# Fitting a helical minibinder to RecX

How can a small protein grip a surface that is both aromatic and acidic? The site on Shewanella regulatory protein RecX mixes phenylalanine and tyrosine rings with aspartate and glutamate side chains, spread over helices and loops. A binder must cover the rings without stranding the charges away from water or polar partners.

Target sequence: MDVAVALLARRDYGREQLKSRLLGKGFESSEVEQTLDSLEAKGFIDDQRFAAALLRSHIAKAHGPGKVRQALMQKGLNKQCIEQVLDASDCDWFALARTRALKKFGDSPADDMKEKARRIRHLMGQGFSYDQVAYALEYDPYD

Starting binder, 63 residues: MKELKEIHKALSKAKKATKAFLKEVAGDDELYKRGTAVRQNLFKPQAKVFFLIKEVEAEEARQ

This is the structural model for those sequences.
Amino acid sequence: MDVAVALLARRDYGREQLKSRLLGKGFESSEVEQTLDSLEAKGFIDDQRFAAALLRSHIAKAHGPGKVRQALMQKGLNKQCIEQVLDASDCDWFALARTRALKKFGDSPADDMKEKARRIRHLMGQGFSYDQVAYALEYDPYD
Amino acid sequence: MKELKEIHKALSKAKKATKAFLKEVAGDDELYKRGTAVRQNLFKPQAKVFFLIKEVEAEEARQ
């Protein structure tokens, strides 16, 4: 309990992230689970709150929803929690993709197919879906 | 296959029409916001149709 409270005084944690930290310090698994249940019941840890804060951080970096999903999964959050947080978000992912594209490439259209492919790969690499990328670049493969 | 390509073309025309609409209503914040949402919603079905066309083309090339 005291070690967990000290960790939480410095920053927020997800349940699985704090679990891993406490197990790494050598505490017994059953003791760790009991501590986590108590902290959750008291509101000291809340996976929805933790996920929402990480989402806001990723949005500030112009990351797409795919990158956010990957980061939250790596923090041990389950799929239901991740999708609930994404669904509750007011983020316009299409507008964010457009903002990223303008910042990275400017307003000039791509000169050739090689440049178009490079721009698509960049935005896909930032975690945007193909439809968001096509919107951001005003791309139509049959135009 | 012909029908899928017609669907893709129709969505391209709808996208162009939404772009023209947004230019016409740029001074009306509410219409611009709602028109933007309409335009954005055309991109996912068009992407799905595009990839379905590619899947059908690949299957036909195997036969």

Initially, the binder's first helix faces the target loop from Glu138 to Asp143. Its second helix also touches that loop and extends across the target's Asp92, Phe94, Tyr130, Asp131, Ala134 and Tyr135. Each step mutates the best binder so far, called the parent sequence, and is compared with it. Every structure here, and every gain, loss or lack of change, is calculated rather than measured.

## Step 1

What does H8R + F43N do to the starting binder? It is predicted to impair binding severely. In the parent sequence, His8 rests against the target's Tyr142, and Phe43 covers the target's Asp131, Ala134 and Tyr135. The variant has no reliable bound arrangement. Replacing a broad ring with a small amide plausibly removes important packing, but either mutation could be responsible. Neither is kept.

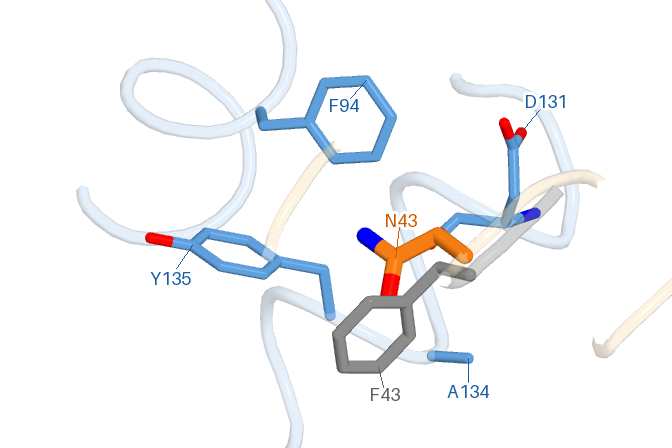
F43N, overlaid on the earlier design's pose near Phe94, Asp131, Ala134 and Tyr135, with the old side chain gray, the new one orange and target residues blue. Each close-up shows one of several predicted models, with close polar atoms joined by dashes; only those that persist from model to model count as bonds in the text.

## Step 2

How does F43E + I53Q fare? Predicted binding is again greatly impaired, and the pair is dropped. The binder's Ile53 only grazes the target's Tyr142, whereas glutamate at position 43 would trade a well-packed ring for a negative charge beside the target's Asp131. That makes F43E the likelier cause, though no dependable complex emerges to check.

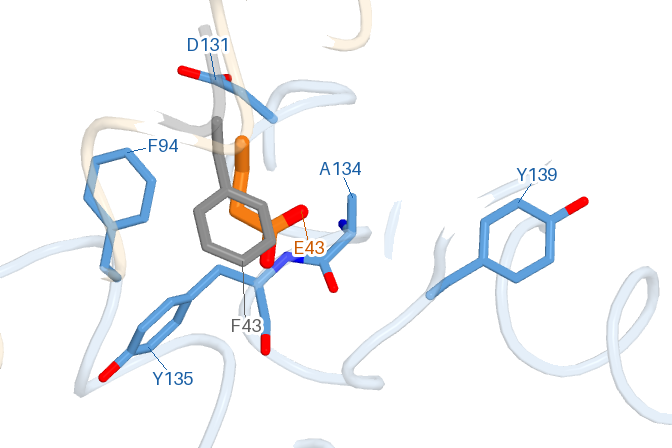
F43E, overlaid on the earlier design's pose near target Phe94, Asp131, Ala134, Tyr135 and Tyr139.

## Step 3

What follows from K9R + F43Y? The pair is predicted to improve binding and becomes the parent sequence. Binder position 9, in the first helix, has no lasting target contact with either side chain. Tyr43 retains the packing against the target's Asp131, Ala134 and Tyr135. Its hydroxyl may suit this partly polar patch, but unchanged contacts cannot tell us which mutation helps.

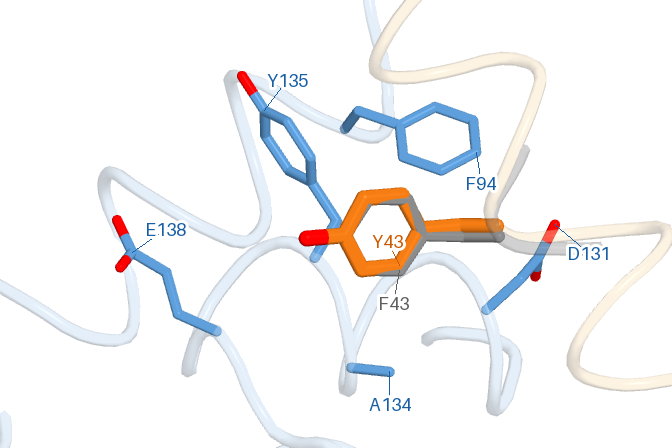
F43Y beside target Phe94, Asp131, Ala134, Tyr135 and Glu138.

## Step 4

Does K16R make a difference? Yes, it improves predicted binding and is carried forward. Both lysine and arginine at this first-helix position form a salt bridge with the target's Asp143. Arginine reaches slightly farther and its flat guanidinium group pairs well with a carboxylate, so the gain may reflect a better geometry for the same interaction.

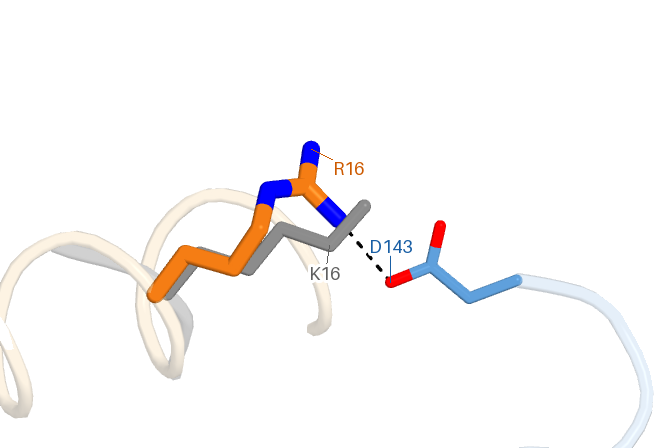
K16R beside target Asp143.

## Step 5

What is the effect of F50W + K54I? A large impairment of binding is predicted, so the parent sequence stays. On the binder's second helix, Phe50 nestles against the target's Tyr130, Pro141 and Tyr142, while Lys54 hydrogen-bonds to Tyr142. Tryptophan may be too bulky, and isoleucine's side chain cannot make that bond. The variant's placement is too uncertain to distinguish these explanations.

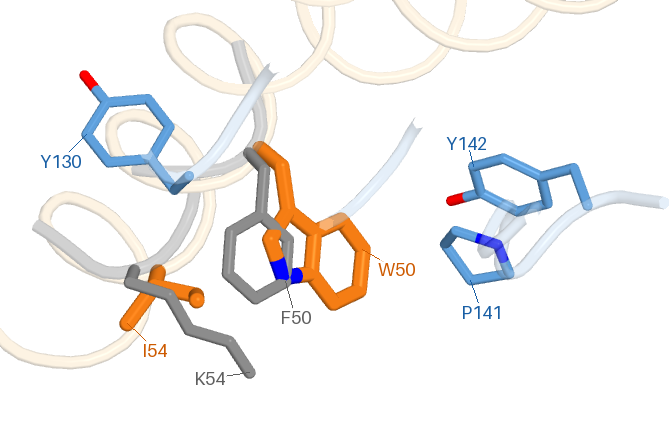
F50W + K54I near target Tyr130, Pro141 and Tyr142.

## Step 6

Where does K19Y + K44D lead? It is predicted to impair binding sharply and is discarded. The binder's Lys19 normally forms a salt bridge with the target's Glu138, and Lys44 lies against the target's Asp131. The mutations remove a positive charge from the former site and reverse it at the latter. Either could explain why no convincing complex is found.

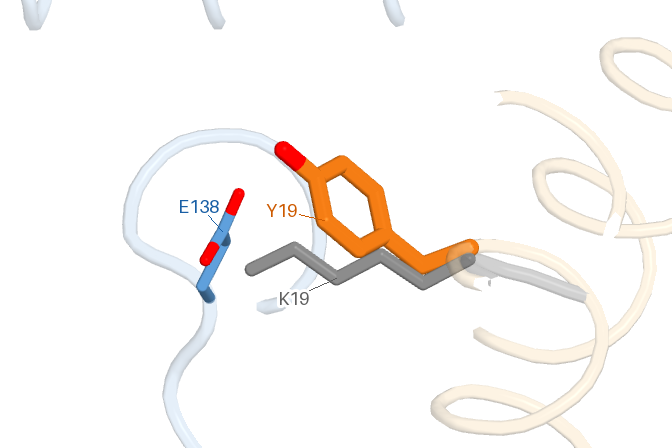
K19Y, overlaid on the earlier design's pose near target Glu138.

## Step 7

How does the binder respond to R16N + K54E? Its predicted binding is impaired, and neither mutation is retained. The short, neutral Asn16 loses the salt bridge to the target's Asp143, and Glu54 only brushes the target's Tyr142, where lysine made a hydrogen bond. The binder's Lys15 also loses its salt bridge to Asp140. Together, the mutations appear to loosen the hold on this acidic loop.

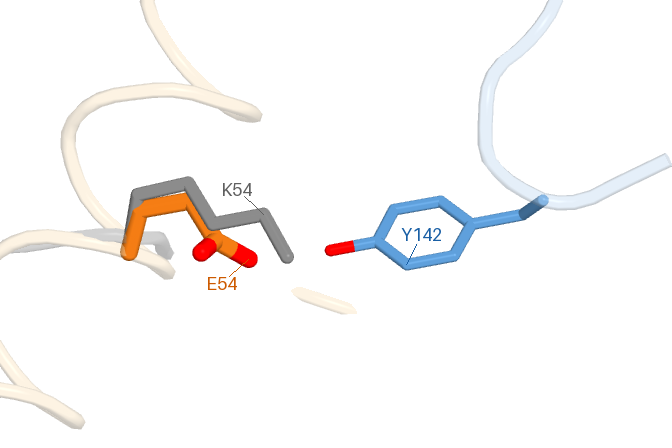
K54E beside target Tyr142.

## Step 8

What comes of K5F? This mutation is predicted to improve binding, and it joins the parent sequence. Lys5, near the start of the first helix, has no persistent contact with the target. Phenylalanine there settles against the target's Tyr142, probably helping by covering more of that aromatic ring.

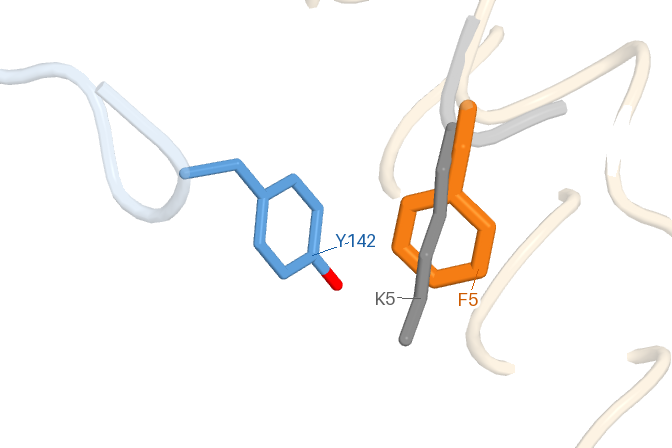
K5F beside target Tyr142.

## Step 9

What happens with R39Q + Y43H? Binding is predicted to be badly impaired, and the pair is set aside. Glutamine cannot reproduce the salt bridge from the binder's Arg39 to the target's Glu138. Histidine is smaller and more polar than Tyr43, so it may cover the target's Ala134 and Tyr135 less well. With no trustworthy placement for the variant, both explanations remain open.

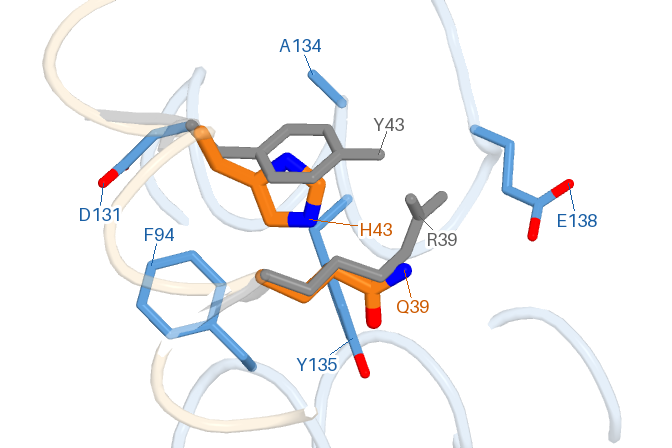
Y43H + R39Q, overlaid on the earlier design's pose near target Phe94, Asp131, Ala134, Tyr135 and Glu138.

## Step 10

How does Q40Y + E59R compare with the parent sequence? It is predicted to impair binding and is not adopted. The binder's Gln40 hydrogen-bonds to the target's Asp92 and Tyr135 while touching Phe94 and Tyr135. Tyr40 keeps the Asp92 bond and packs against all of these residues, but loses the Tyr135 bond. Position 59 stays clear of the target.

Elsewhere, the binder's Tyr43 gains contact with Phe94, but Lys19 loses its bridge to Glu138 and Ala47 leaves Asp131. This suggests that the interface shifts at some cost.

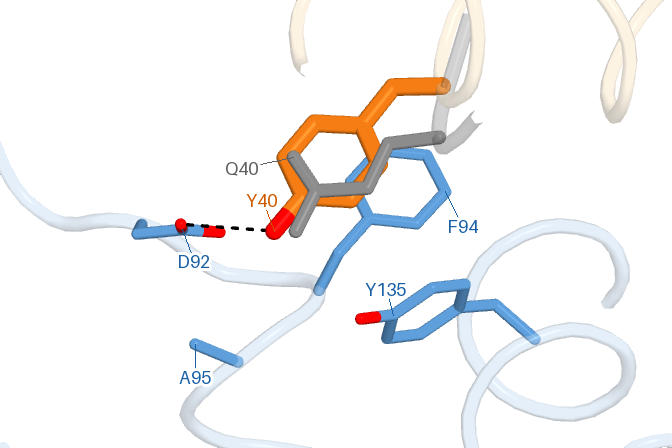
Q40Y among target Asp92, Phe94, Ala95 and Tyr135.

## Step 11

What does Q40Y do alone? It strongly impairs predicted binding, so Gln40 stays. The new tyrosine again bonds to the target's Asp92 but not Tyr135, and the binder's Ala47 again loses contact with Asp131. The larger ring may sit awkwardly on this version of the second helix. The contacts do not clearly explain why the loss is milder when E59R is present.

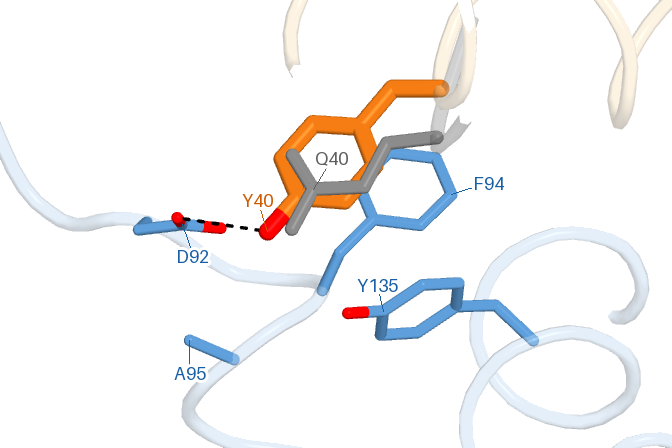
Q40Y as a single mutation, near target Asp92, Phe94, Ala95 and Tyr135.

## Step 12

Does D29G matter? It is predicted to leave binding essentially unchanged and is not carried forward. Position 29 lies early in the binder's second helix, and neither residue maintains contact with the target. Glycine often destabilizes helices, but no such cost is evident here.

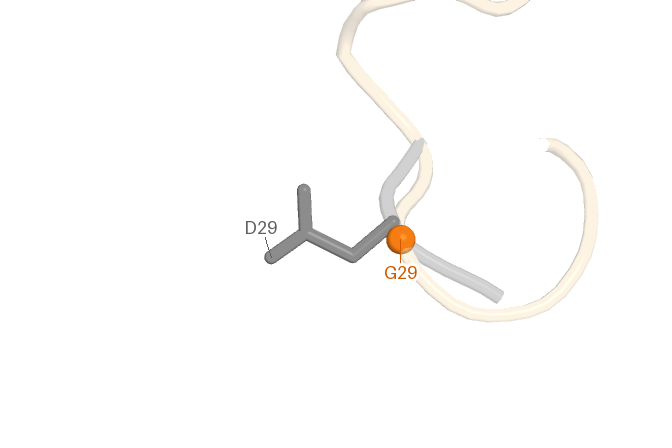
D29G, with no target residue close enough to be drawn.

## Step 13

What is the result of F5H? Histidine is predicted to impair binding, and Phe5 remains. Both binder residues lie against the target's Tyr142, so merely touching it does not account for the difference. Phenylalanine's larger, less polar ring probably makes the more favorable contact.

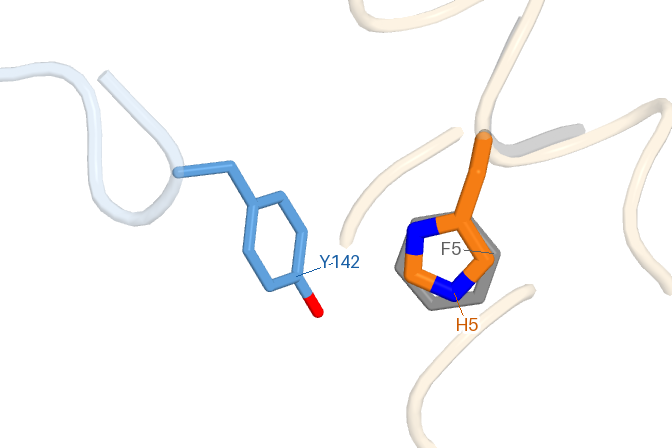
F5H beside target Tyr142.

## Step 14

What should we expect from Q40Y + P45S? The combination is predicted to improve binding and becomes the parent sequence. The binder's Tyr40 makes the same contacts as in step 11, and position 45 has no sustained target contact before or after. However, the binder's Lys44 moves from the target's Asp131 to Phe94, Tyr43 also leaves Asp131, and Ala47 now stays against it.

Comparison with step 11 shows that P45S makes the difference when Tyr40 is present. Proline restricts the backbone and lacks the amide hydrogen needed for helical bonding, so serine may let the second helix seat the tyrosine better. The effect of P45S alone is unknown.

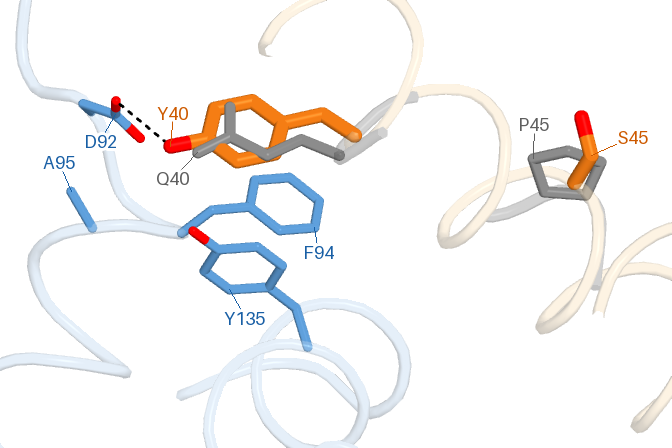
Q40Y, from the Q40Y + P45S variant, near target Asp92, Phe94, Ala95 and Tyr135.

## Step 15

How does Y40F affect the design? The prediction is a major impairment of binding, and the mutation is rejected. It removes only the hydroxyl through which the binder's Tyr40 hydrogen-bonds to the target's Asp92, yet the complex can no longer be modelled reliably. A ring beside that carboxylate seems to need a polar group to satisfy it.

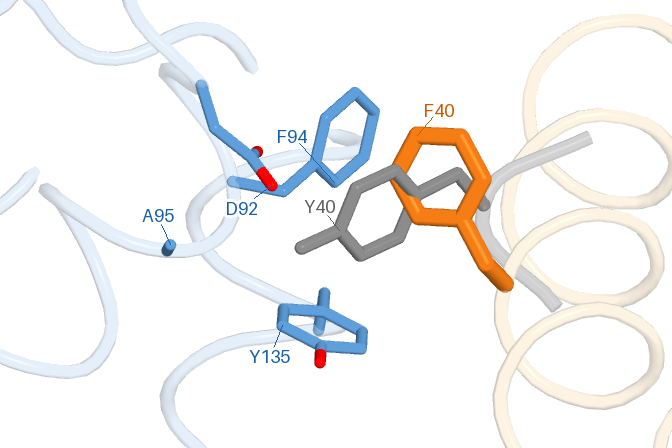
Y40F near target Asp92, Phe94, Ala95 and Tyr135.

## Step 16

What changes with K44R? Predicted binding holds about level, so the parent sequence keeps lysine. Either binder side chain leans on the target's Phe94. Both offer a long stem and a positive tip, which may make them interchangeable beside an aromatic ring in acidic surroundings.

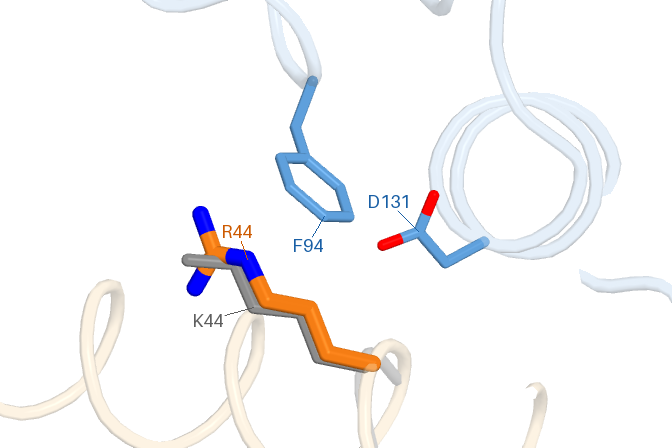
K44R near target Phe94 and Asp131.

## Step 17

What about Y40R? Arginine is predicted to impair binding and is not kept. It forms a salt bridge with the target's Asp92, hydrogen-bonds to Tyr135 and touches Phe94 and Tyr135, while the binder's His8 gains contact with Pro141. These attractive contacts do not explain the loss. Perhaps tyrosine's rigid ring fills the space better, while arginine's ability to engage Asp92 spares it the larger loss seen with phenylalanine.

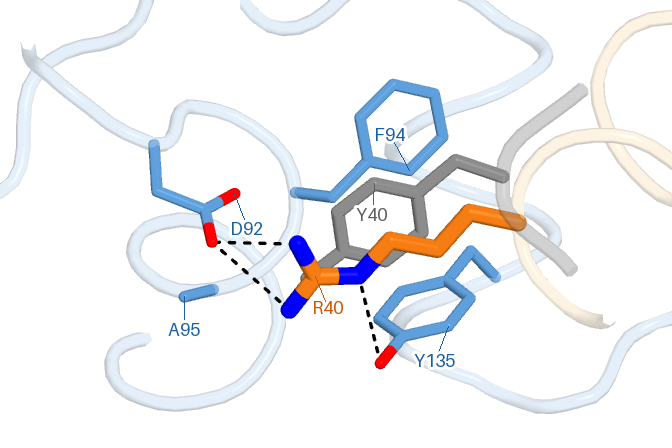
Y40R among target Asp92, Phe94, Ala95 and Tyr135.

## Step 18

How does K44Y + K54W turn out? It is predicted to impair binding greatly, leaving the parent sequence in place. The binder's Tyr44 lies against the target's Asp131 instead of Phe94, and Trp54 scarcely reaches Tyr142, losing lysine's hydrogen bond. Both mutations also remove positive charge facing an acidic surface. Their separate costs cannot be assigned.

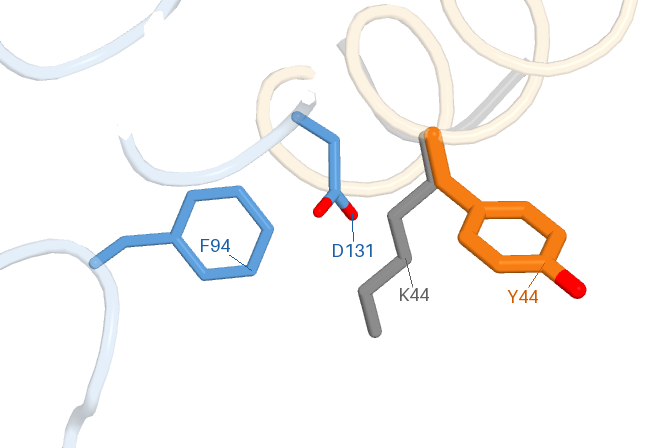
K44Y near target Phe94 and Asp131.

## Step 19

What does K44L do? It impairs predicted binding, so Lys44 is retained. Leucine loses contact with the target's Phe94 and only skims Asp131. Since arginine is tolerated at this binder position, length, positive charge or both seem to matter more than hydrophobicity.

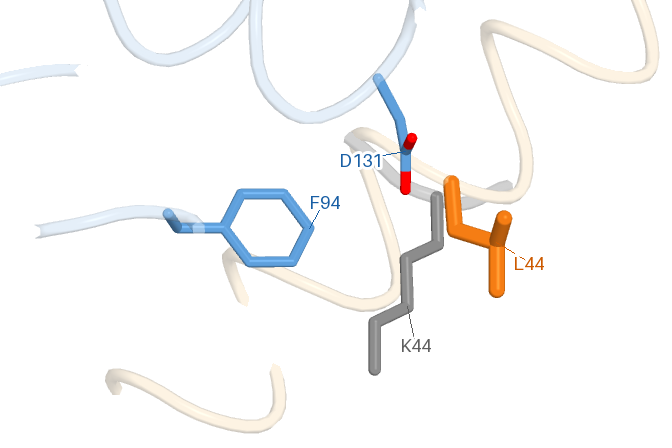
K44L near target Phe94 and Asp131.

## What this target favors

The best design comes from step 14 and carries K5F + K9R + K16R + Q40Y + F43Y + P45S. It is predicted to bind far better than the starting binder, with a confidently modelled interface.

Final binder: MKELFEIHRALSKAKRATKAFLKEVAGDDELYKRGTAVRYNLYKSQAKVFFLIKEVEAEEARQ

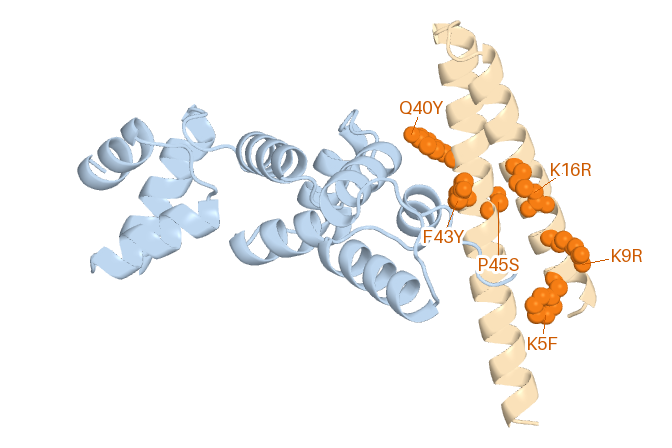
The final complex, with the target pale blue, the binder pale orange and side chains that differ from the start as orange spheres.

The predictions favor aromatic packing bordered by positive charge. The binder's Phe5 and His8 meet the target's Tyr142, with phenylalanine preferred to lysine or histidine at position 5. Tyr43 covers the target's Ala134 and Tyr135, while Ala47, Phe50 and Phe51 gather around Tyr130. Binder position 40 favors tyrosine, whose ring meets Phe94 and Tyr135 and whose hydroxyl reaches Asp92, but that gain appears only alongside serine in place of Pro45.

Along the target's acidic loop, the favored design pairs Arg16 with Asp143, Lys19 and Arg39 with Glu138, and Ser12 with Asp140, while Lys54 hydrogen-bonds to Tyr142. Binder position 44 suits lysine or arginine against Phe94.

The predictions argue against phenylalanine or arginine at position 40 and leucine at 44. On the less certain evidence of paired mutations, they also discourage smaller polar or acidic residues at 43, tryptophan at 50, and removing the positive charge at 16, 19, 39 or 54.